# Designing a nanobody against ribosome-binding factor A

Target, ribosome-binding factor A from Mycoplasmatota: MTNDINHARKTSLLLKLIGDSFYELQDFNVTNVAINDVTLTLDGSYAKVYVTFFKDKARYLEKLQKMSPFIRSVVARNWNYKKLPELEFIIDTVEPEASRIEKILKDIKD

Starting nanobody, numbered sequentially along its chain: EVQLVESGGGLVQPGGSLRLSCAASRFTFFVPYMYWVRQAPGKGLEWVSEINVRNGETKYPDSVKGRFTISRDNAKNTLYLQMNSLRPEDTAVYYCAAYDTFAVGGTLESKTYRGQGTLVTVSS

Backbone model:
Amino acid sequence: MTNDINHARKTSLLLKLIGDSFYELQDFNVTNVAINDVTLTLDGSYAKVYVTFFKDKARYLEKLQKMSPFIRSVVARNWNYKKLPELEFIIDTVEPEASRIEKILKDIKD
Amino acid sequence: EVQLVESGGGLVQPGGSLRLSCAASRFTFFVPYMYWVRQAPGKGLEWVSEINVRNGETKYPDSVKGRFTISRDNAKNTLYLQMNSLRPEDTAVYYCAAYDTFAVGGTLESKTYRGQGTLVTVSS
């Protein structure tokens, strides 16, 4: 219970700081991007940042991935924890449940 | 890299209960979905529970709904399946699985991880 609360607070701070960092990116329209969720590993080493883009999804995703070291440096200014996670930006898509279940069953079969 | 290890299988009488555990490595709450899947002798694979790790929502097929409950314990990095009112047709090897998604060059990709399985036998 307590570890879950602390992990949630850490994850919420990370989401906020990543969002703030978008304002410091060059040639990047902040209104084109939304952060829907952040998931952080228990050891704090990796985070997935689930984003949606209004337009130009591939170009904006590529820019966020390339700018990950810069984004991490901006996050670090206000990051109070020992380990600063590596960031992976993932387009947050809606996948039909039936399609997901079919993939999983196929993958496990082998 | 994700490693999943199931435990808790065994022999149980019809009407009995059993709780399966799945110990997961560093990626337990990093993946969006986790599953229990089973394979009865001579049959194909069947999913028996799903949990959306991001929002906690759970889903079950009609064959186990009301009898099986998927849950997780973040502190222990462990996924559970509580199986109640067990029937002989629940006899199967049960697998824990994790479904991950990631981006590769702007394309959404997925990968499934599974454990080695644990045998549940429901018999008199």

Every structure and outcome here comes from computational prediction, with nothing measured in the laboratory.

## The CDR1 surface

What happens when binder Phe29, which has no consistent contact with the target, changes to Leu?

Prediction: The mutant underperforms in silico, so the starting sequence remains the working design. No reliable pose emerges, and the contacts do not explain the loss.

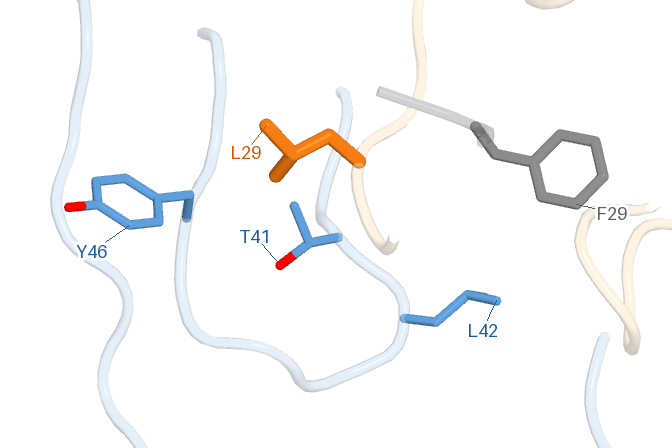
Binder Phe29 to Leu is overlaid on the earlier pose, with the old side chain gray, the new one orange, and target Thr41, Leu42 and Tyr46 blue. The close-ups each come from a single predicted structure, whose polar contacts are dashed; the discussion ignores those that don't recur across predictions.

Binder Phe30 rests against target Thr41, Tyr46, Ala47 and Lys48. How does Phe30 to Arg fare?

Prediction: The replacement is predicted to be harmful and is dropped. Its placement is uncertain, but a positive charge probably suits this patch poorly, with target Lys48 so close.

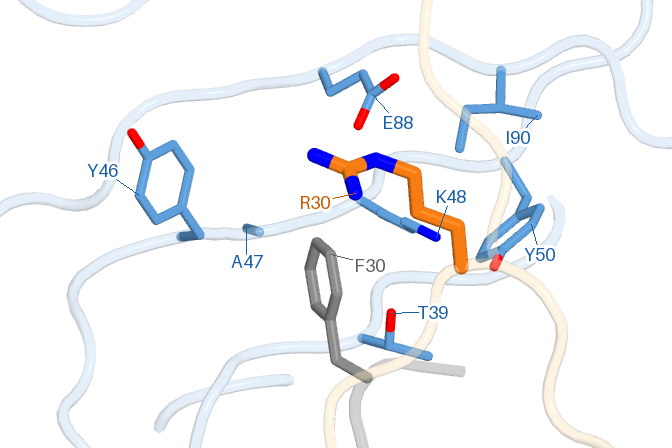
Binder Phe30 to Arg is overlaid on the earlier pose near target Tyr46, Ala47 and Lys48.

Binder Tyr35 hydrogen-bonds to target Arg100 and lies against Ile104, while binder Ser110 in CDR3 grazes target Lys103. What follows from Tyr35 to Trp with Ser110 to Trp?

Prediction: The pair is computed to be unfavorable and is discarded. The complex cannot be modelled with confidence. Bulky indole rings may crowd the target helix, though either replacement could be responsible.

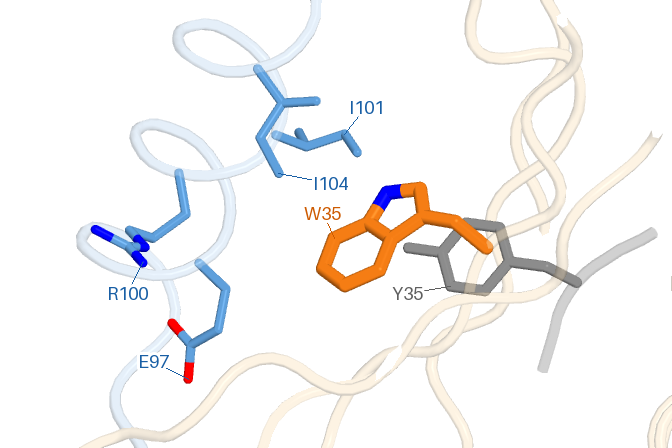
Binder Tyr35 to Trp appears with target Arg100, Ile101 and Ile104.

## CDR2 and the loops around it

Binder Glu50 in CDR2 forms a salt bridge with target Arg100 but also sits near the like charge of target Glu97. What does Glu50 to Leu do?

Prediction: The mutant underperforms by a wide margin in silico and is not kept. No dependable pose is found. The salt bridge is likely worth more than any relief from repulsion.

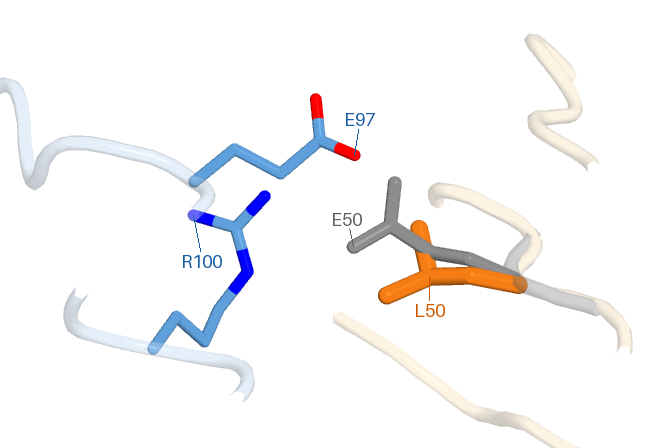
Binder Glu50 to Leu is overlaid on the earlier pose beside target Glu97 and Arg100.

Binder Arg54 in CDR2 makes salt bridges with target Asp37 and Asp92 and leans on Tyr50, while binder Ser110 only brushes target Lys103. How does Arg54 to Ser with Ser110 to Thr compare?

Prediction: The combination is predicted to be harmful, and the working design stands. The new contacts are uncertain. Removing a positive charge from between the target's aspartates is a plausible cause, but is not tested alone.

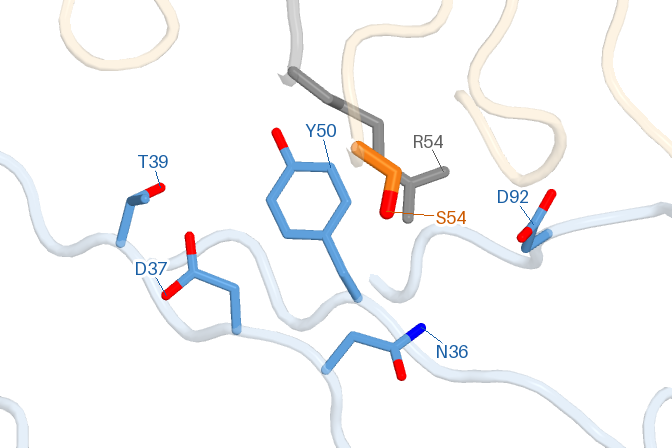
Binder Arg54 to Ser is shown with target Asp37, Tyr50 and Asp92.

In CDR3, binder Thr101 hydrogen-bonds through its backbone to target Lys48, and binder Phe102 just reaches target Glu88. What comes of Thr101 to Ile with Phe102 to Tyr?

Prediction: This mutant underperforms in silico and is set aside. It has no well-defined pose. Ile could make the same backbone bond, so the contacts offer no clear explanation.

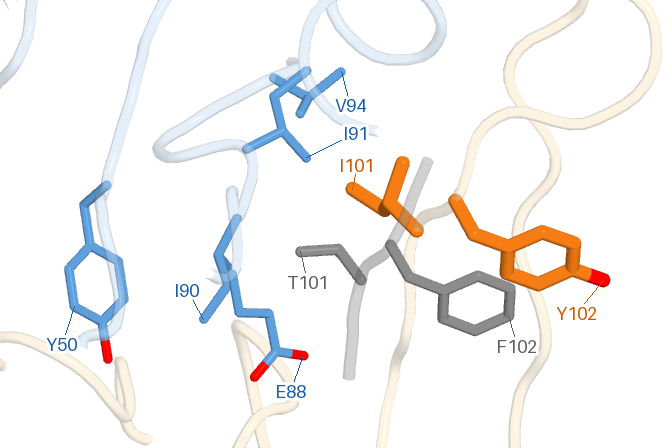
Binder Thr101 to Ile and Phe102 to Tyr appear near target Glu88, Ile90 and Ile91.

Binder Phe30 covers the target patch around Tyr46, and binder Tyr33, also in CDR1, lies against target Arg100. What is the effect of Phe30 to Met with Tyr33 to Val?

Prediction: The result is computed to be unfavorable, and both aromatic residues stay. The mutant's position is unresolved. Val may be too short to reach target Arg100, although Met could also contribute to the loss.

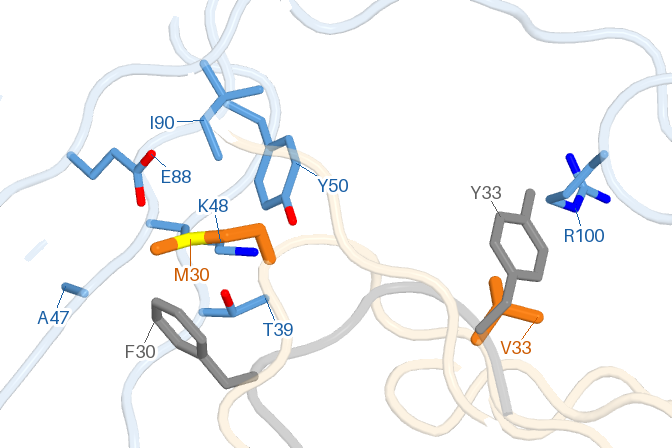
Binder Phe30 to Met and Tyr33 to Val are overlaid on the earlier pose with target Ala47, Lys48 and Arg100.

Binder Phe29 has no regular partner on the target. How does the polar replacement Phe29 to Gln fare?

Prediction: It is predicted to be harmful, so Phe remains. No trustworthy pose results. An indirect effect on the shape of CDR1 is possible, but no lost contact accounts for it.

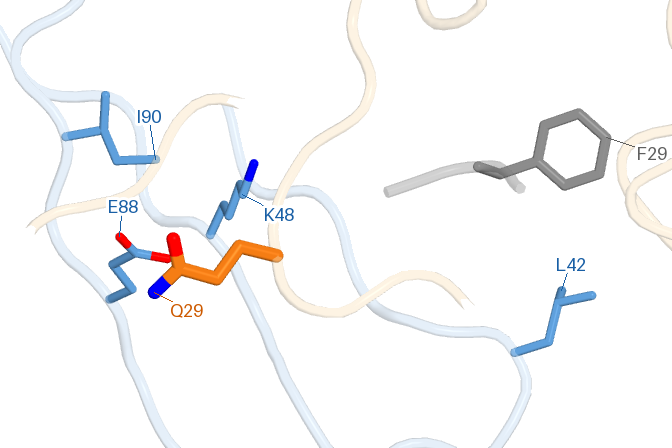
Binder Phe29 to Gln is overlaid on the earlier pose with target Leu42, Lys48 and Glu88.

Binder Glu50 pairs with target Arg100, close to target Glu97. What happens with Glu50 to Trp?

Prediction: The replacement is computed to be strongly unfavorable and is rejected. The binder cannot be placed reliably. Since both Leu and Trp cost so much, the missing negative charge is the simplest shared explanation.

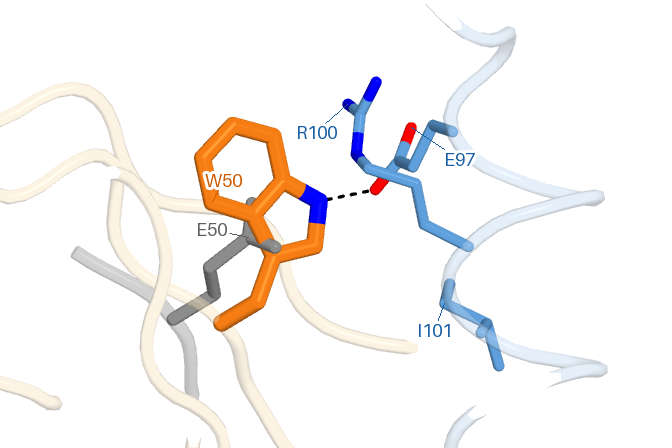
Binder Glu50 to Trp is drawn with target Glu97, Arg100 and Ile101.

## Along the target's strands and C-terminal helix

Binder Phe30 contacts target Thr41, Tyr46, Ala47 and Lys48. Binder Thr112 in CDR3 touches target Ile104, Asp107 and Ile108, with a hydrogen bond to Asp107. What do Phe30 to Leu and Thr112 to Ser do together?

Prediction: The mutant outperforms the starting sequence in silico and becomes the working design. Leu30 gives up target Ala47 but adds Thr39 and Leu40, while Ser112 loses target Ile108 and keeps the hydrogen bond. Elsewhere, binder Ala97 now meets target Ile104, and binder Tyr99 meets target Lys103. A branched aliphatic side chain may fit the strand surface better than a flat ring, though neither replacement can be credited alone.

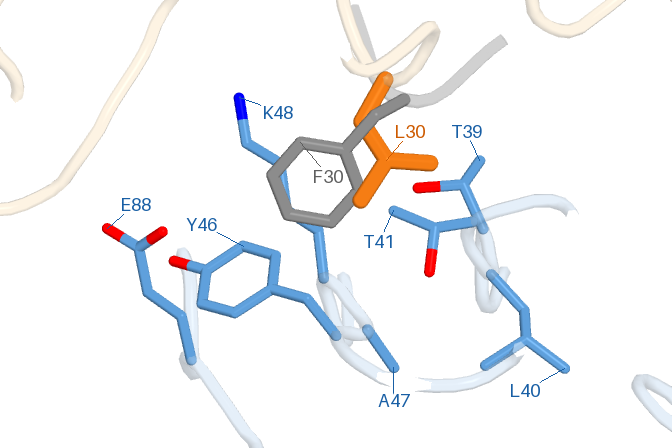
Binder Phe30 to Leu is shown with target Thr39, Leu40, Thr41, Tyr46 and Lys48.

Binder Leu30 now sits on that strand patch, and binder Tyr35 rests on target Ile104. How does Leu30 to Trp with Tyr35 to Lys compare?

Prediction: The pair is predicted to be very harmful and is dropped. No convincing pose emerges. Trp may be too large for the patch, Lys may be repelled by target Arg100, or both.

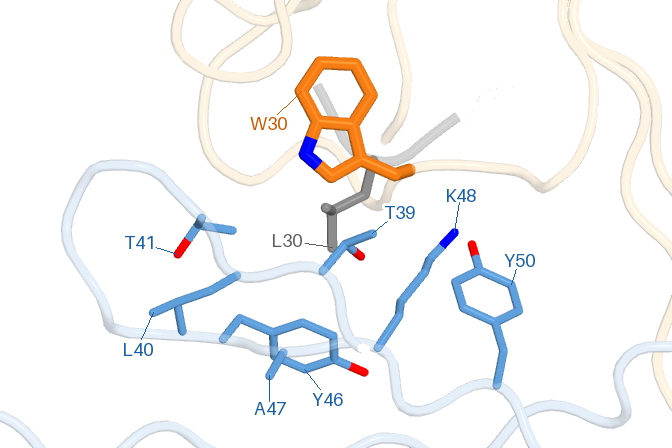
Binder Leu30 to Trp appears with target Thr39, Thr41, Tyr46 and Lys48.

Binder Thr101 reaches target Lys48 through a backbone hydrogen bond. What follows from Thr101 to Val, which exchanges a hydroxyl for a methyl?

Prediction: In silico, the mutant underperforms severely, and the working design is unchanged. Its contacts cannot be assigned with confidence. Val retains the backbone groups, so the old contact does not explain the loss. The hydroxyl might help shape this version of CDR3.

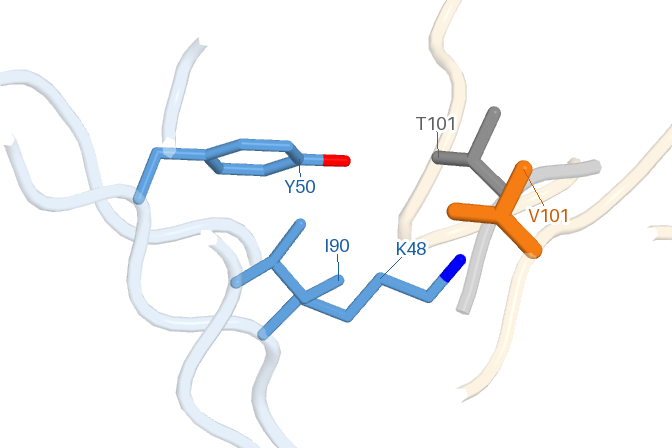
Binder Thr101 to Val is overlaid on the earlier pose near target Lys48, Tyr50 and Ile90.

In CDR2, binder Arg54 pairs with target Asp37 and Asp92, and binder Lys59 with target Glu97. What comes of Arg54 to Ile with Lys59 to Arg?

Prediction: The combination is computed to be highly unfavorable and is discarded. The pose is uncertain. Position 59 keeps its charge, so suspicion falls on the loss of Arg54, although the effects are not separated.

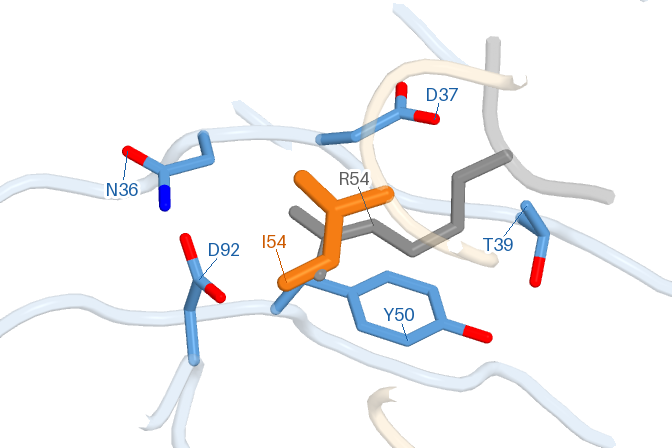
Binder Arg54 to Ile is drawn with target Asp37, Tyr50 and Asp92.

Binder Ala103 in CDR3 makes only glancing contact with target Gln65 and Phe89. What does Ala103 to Ser do?

Prediction: The replacement is predicted to be very helpful and joins the working design. Ser103 hydrogen-bonds to the backbone of target Ile91, and binder Tyr99 gains packing against target Glu95. The added hydroxyl probably anchors CDR3 to an available backbone group on the strand while adding little bulk.

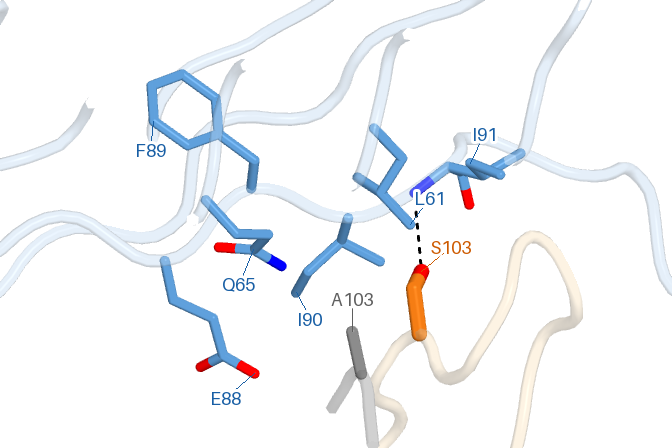
Binder Ala103 to Ser appears with target Gln65, Phe89 and Ile91.

Binder Leu30 touches target Thr39, Leu40, Thr41, Tyr46 and Lys48, and binder Ser103 bonds to target Ile91. What happens with the reversions Leu30 to Phe and Ser103 to Ala?

Prediction: The mutant greatly underperforms in silico, so Leu and Ser stay. Phe30 misses target Thr39 and Leu40. Ala103 makes a backbone hydrogen bond to target Glu88 but loses the bond to Ile91. Given the effect of Ser103 alone, its missing hydroxyl likely explains much of the drop.

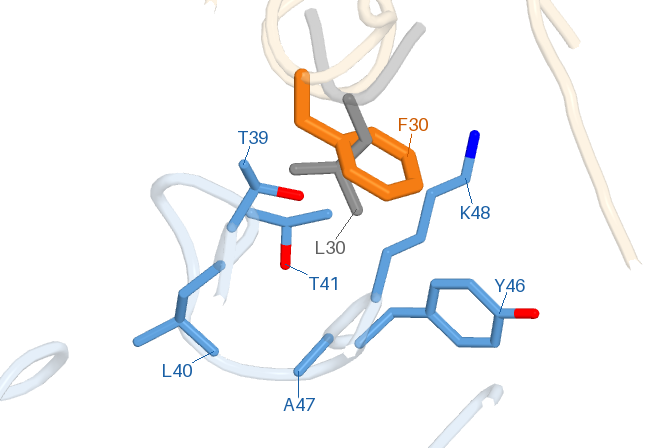
Binder Leu30 to Phe is shown with target Thr39, Leu40, Thr41 and Tyr46.

Binder Phe29 still lacks a lasting target contact. How does Phe29 to Leu fare in the present working design?

Prediction: This time it is predicted to be harmless, but it brings no clear gain and is not adopted. Leu29 also has no steady partner, while binder Leu30 gains a backbone hydrogen bond to target Lys48. Perhaps a better-anchored interface tolerates a change that the starting design does not.

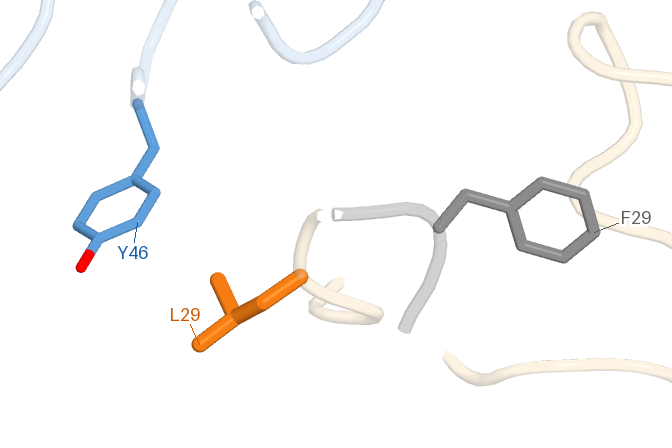
Binder Phe29 to Leu is shown near target Tyr46, with the old binder overlaid on the new pose.

## CDR3 and its neighbors

Binder Thr101 has its backbone bond to target Lys48, and binder Leu108 in CDR3 skims target Ile90, Ile91, Thr93 and Glu95. What is the effect of Thr101 to Val with Leu108 to Ser?

Prediction: The pair is computed to be favorable, and both replacements enter the working design. Val101 keeps the backbone bond and adds contact with target Ile90. Ser108 lies against target Ile91 and hydrogen-bonds to its backbone. Binder Ser103 now bonds to target Glu88 and the Phe89 backbone, and the backbone of binder Gly106 bonds to target Glu62. In exchange, binder Ala97 loses its packing with target Ile104, and binder Tyr99 with target Glu95 and Lys103.

Val101 alone is very harmful in an earlier prediction, so its effect seems to depend on the surrounding loop. Ser103, Ser108 or both may let CDR3 settle in a way that accommodates it.

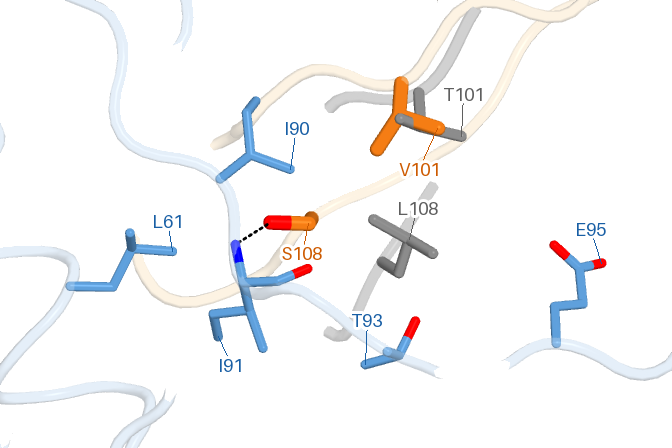
Binder Leu108 to Ser and Thr101 to Val appear with target Ile90, Ile91 and Thr93.

Binder Glu50 retains its salt bridge with target Arg100, and binder Ala97, at the base of CDR3, lightly touches target Ile108. How does Glu50 to Ala with Ala97 to Ile compare?

Prediction: The mutant is predicted to be severely harmful and is rejected. No reliable complex results. The loss fits the other replacements that remove the charge of Glu50, though crowding by Ile97 may add to it.

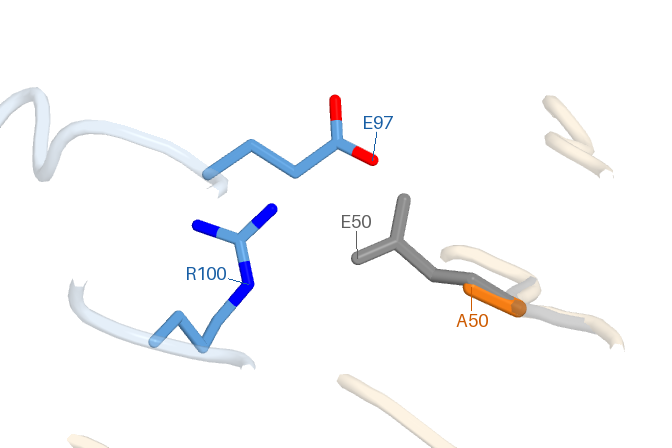
Binder Glu50 to Ala is overlaid on the earlier pose beside target Glu97 and Arg100.

Binder Ser112 touches target Ile104 and hydrogen-bonds to target Asp107 through both side chain and backbone. What follows from Ser112 to Val?

Prediction: The replacement is computed to be about neutral, and Ser is retained. Val112 loses those bonds but nestles against target Lys103, Ile104 and Asp107. Binder Leu45 and Ala97 gain contact with target Leu105 and Ile104 respectively, and binder Ser110 hydrogen-bonds to target Lys103. These gains plausibly offset the loss.

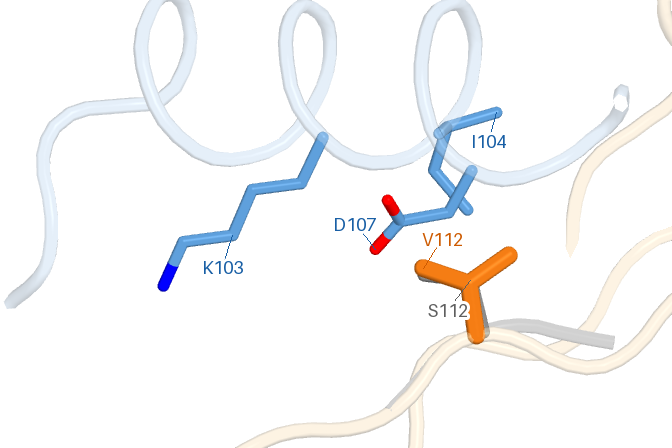
Binder Ser112 to Val is drawn with target Lys103, Ile104 and Asp107.

## The whole interface

The best design carries Phe30 to Leu, Thr101 to Val, Ala103 to Ser, Leu108 to Ser and Thr112 to Ser. It far outperforms the starting nanobody in silico, and its interface is modelled with confidence.

Final sequence: EVQLVESGGGLVQPGGSLRLSCAASRFTFLVPYMYWVRQAPGKGLEWVSEINVRNGETKYPDSVKGRFTISRDNAKNTLYLQMNSLRPEDTAVYYCAAYDVFSVGGTSESKSYRGQGTLVTVSS

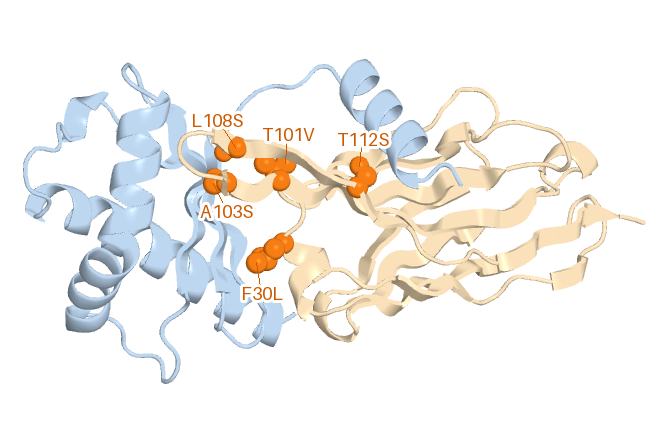
The final complex shows the target in pale blue, the binder in pale orange, and side chains that differ from the start as orange spheres.

The predictions favor a binder that complements the target's charges. The strongest case is an acidic residue at binder position 50, facing target Arg100. A basic residue at binder position 54, between target Asp37 and Asp92, also appears preferred, though the evidence comes from paired replacements.

Along the target's strands, the predictions favor small hydroxyl side chains that reach backbone groups, most clearly binder Ser103 and, in combination, Ser108. Modest aliphatic side chains supply the packing, with binder Leu30 on the patch around target Tyr46 and binder Val101 on target Ile90, the latter favored only alongside those serines.

On the C-terminal helix, binder Tyr33, Tyr35 and Tyr99 cover target Arg100 and Ile104. Framework Val37, Leu45 and Trp47, never varied here, meet the target's hydrophobic Ile101, Leu105 and Ile108. Binder position 112 accepts either Ser or Val.

The predictions argue against removing the CDR2 charges at positions 50 and 54 or placing Arg at binder position 30. Less certainly, they also disfavor Trp at position 30 and replacing the CDR1 tyrosines. Binder positions 29 and 101 show that a replacement needs to be judged again whenever the design around it changes.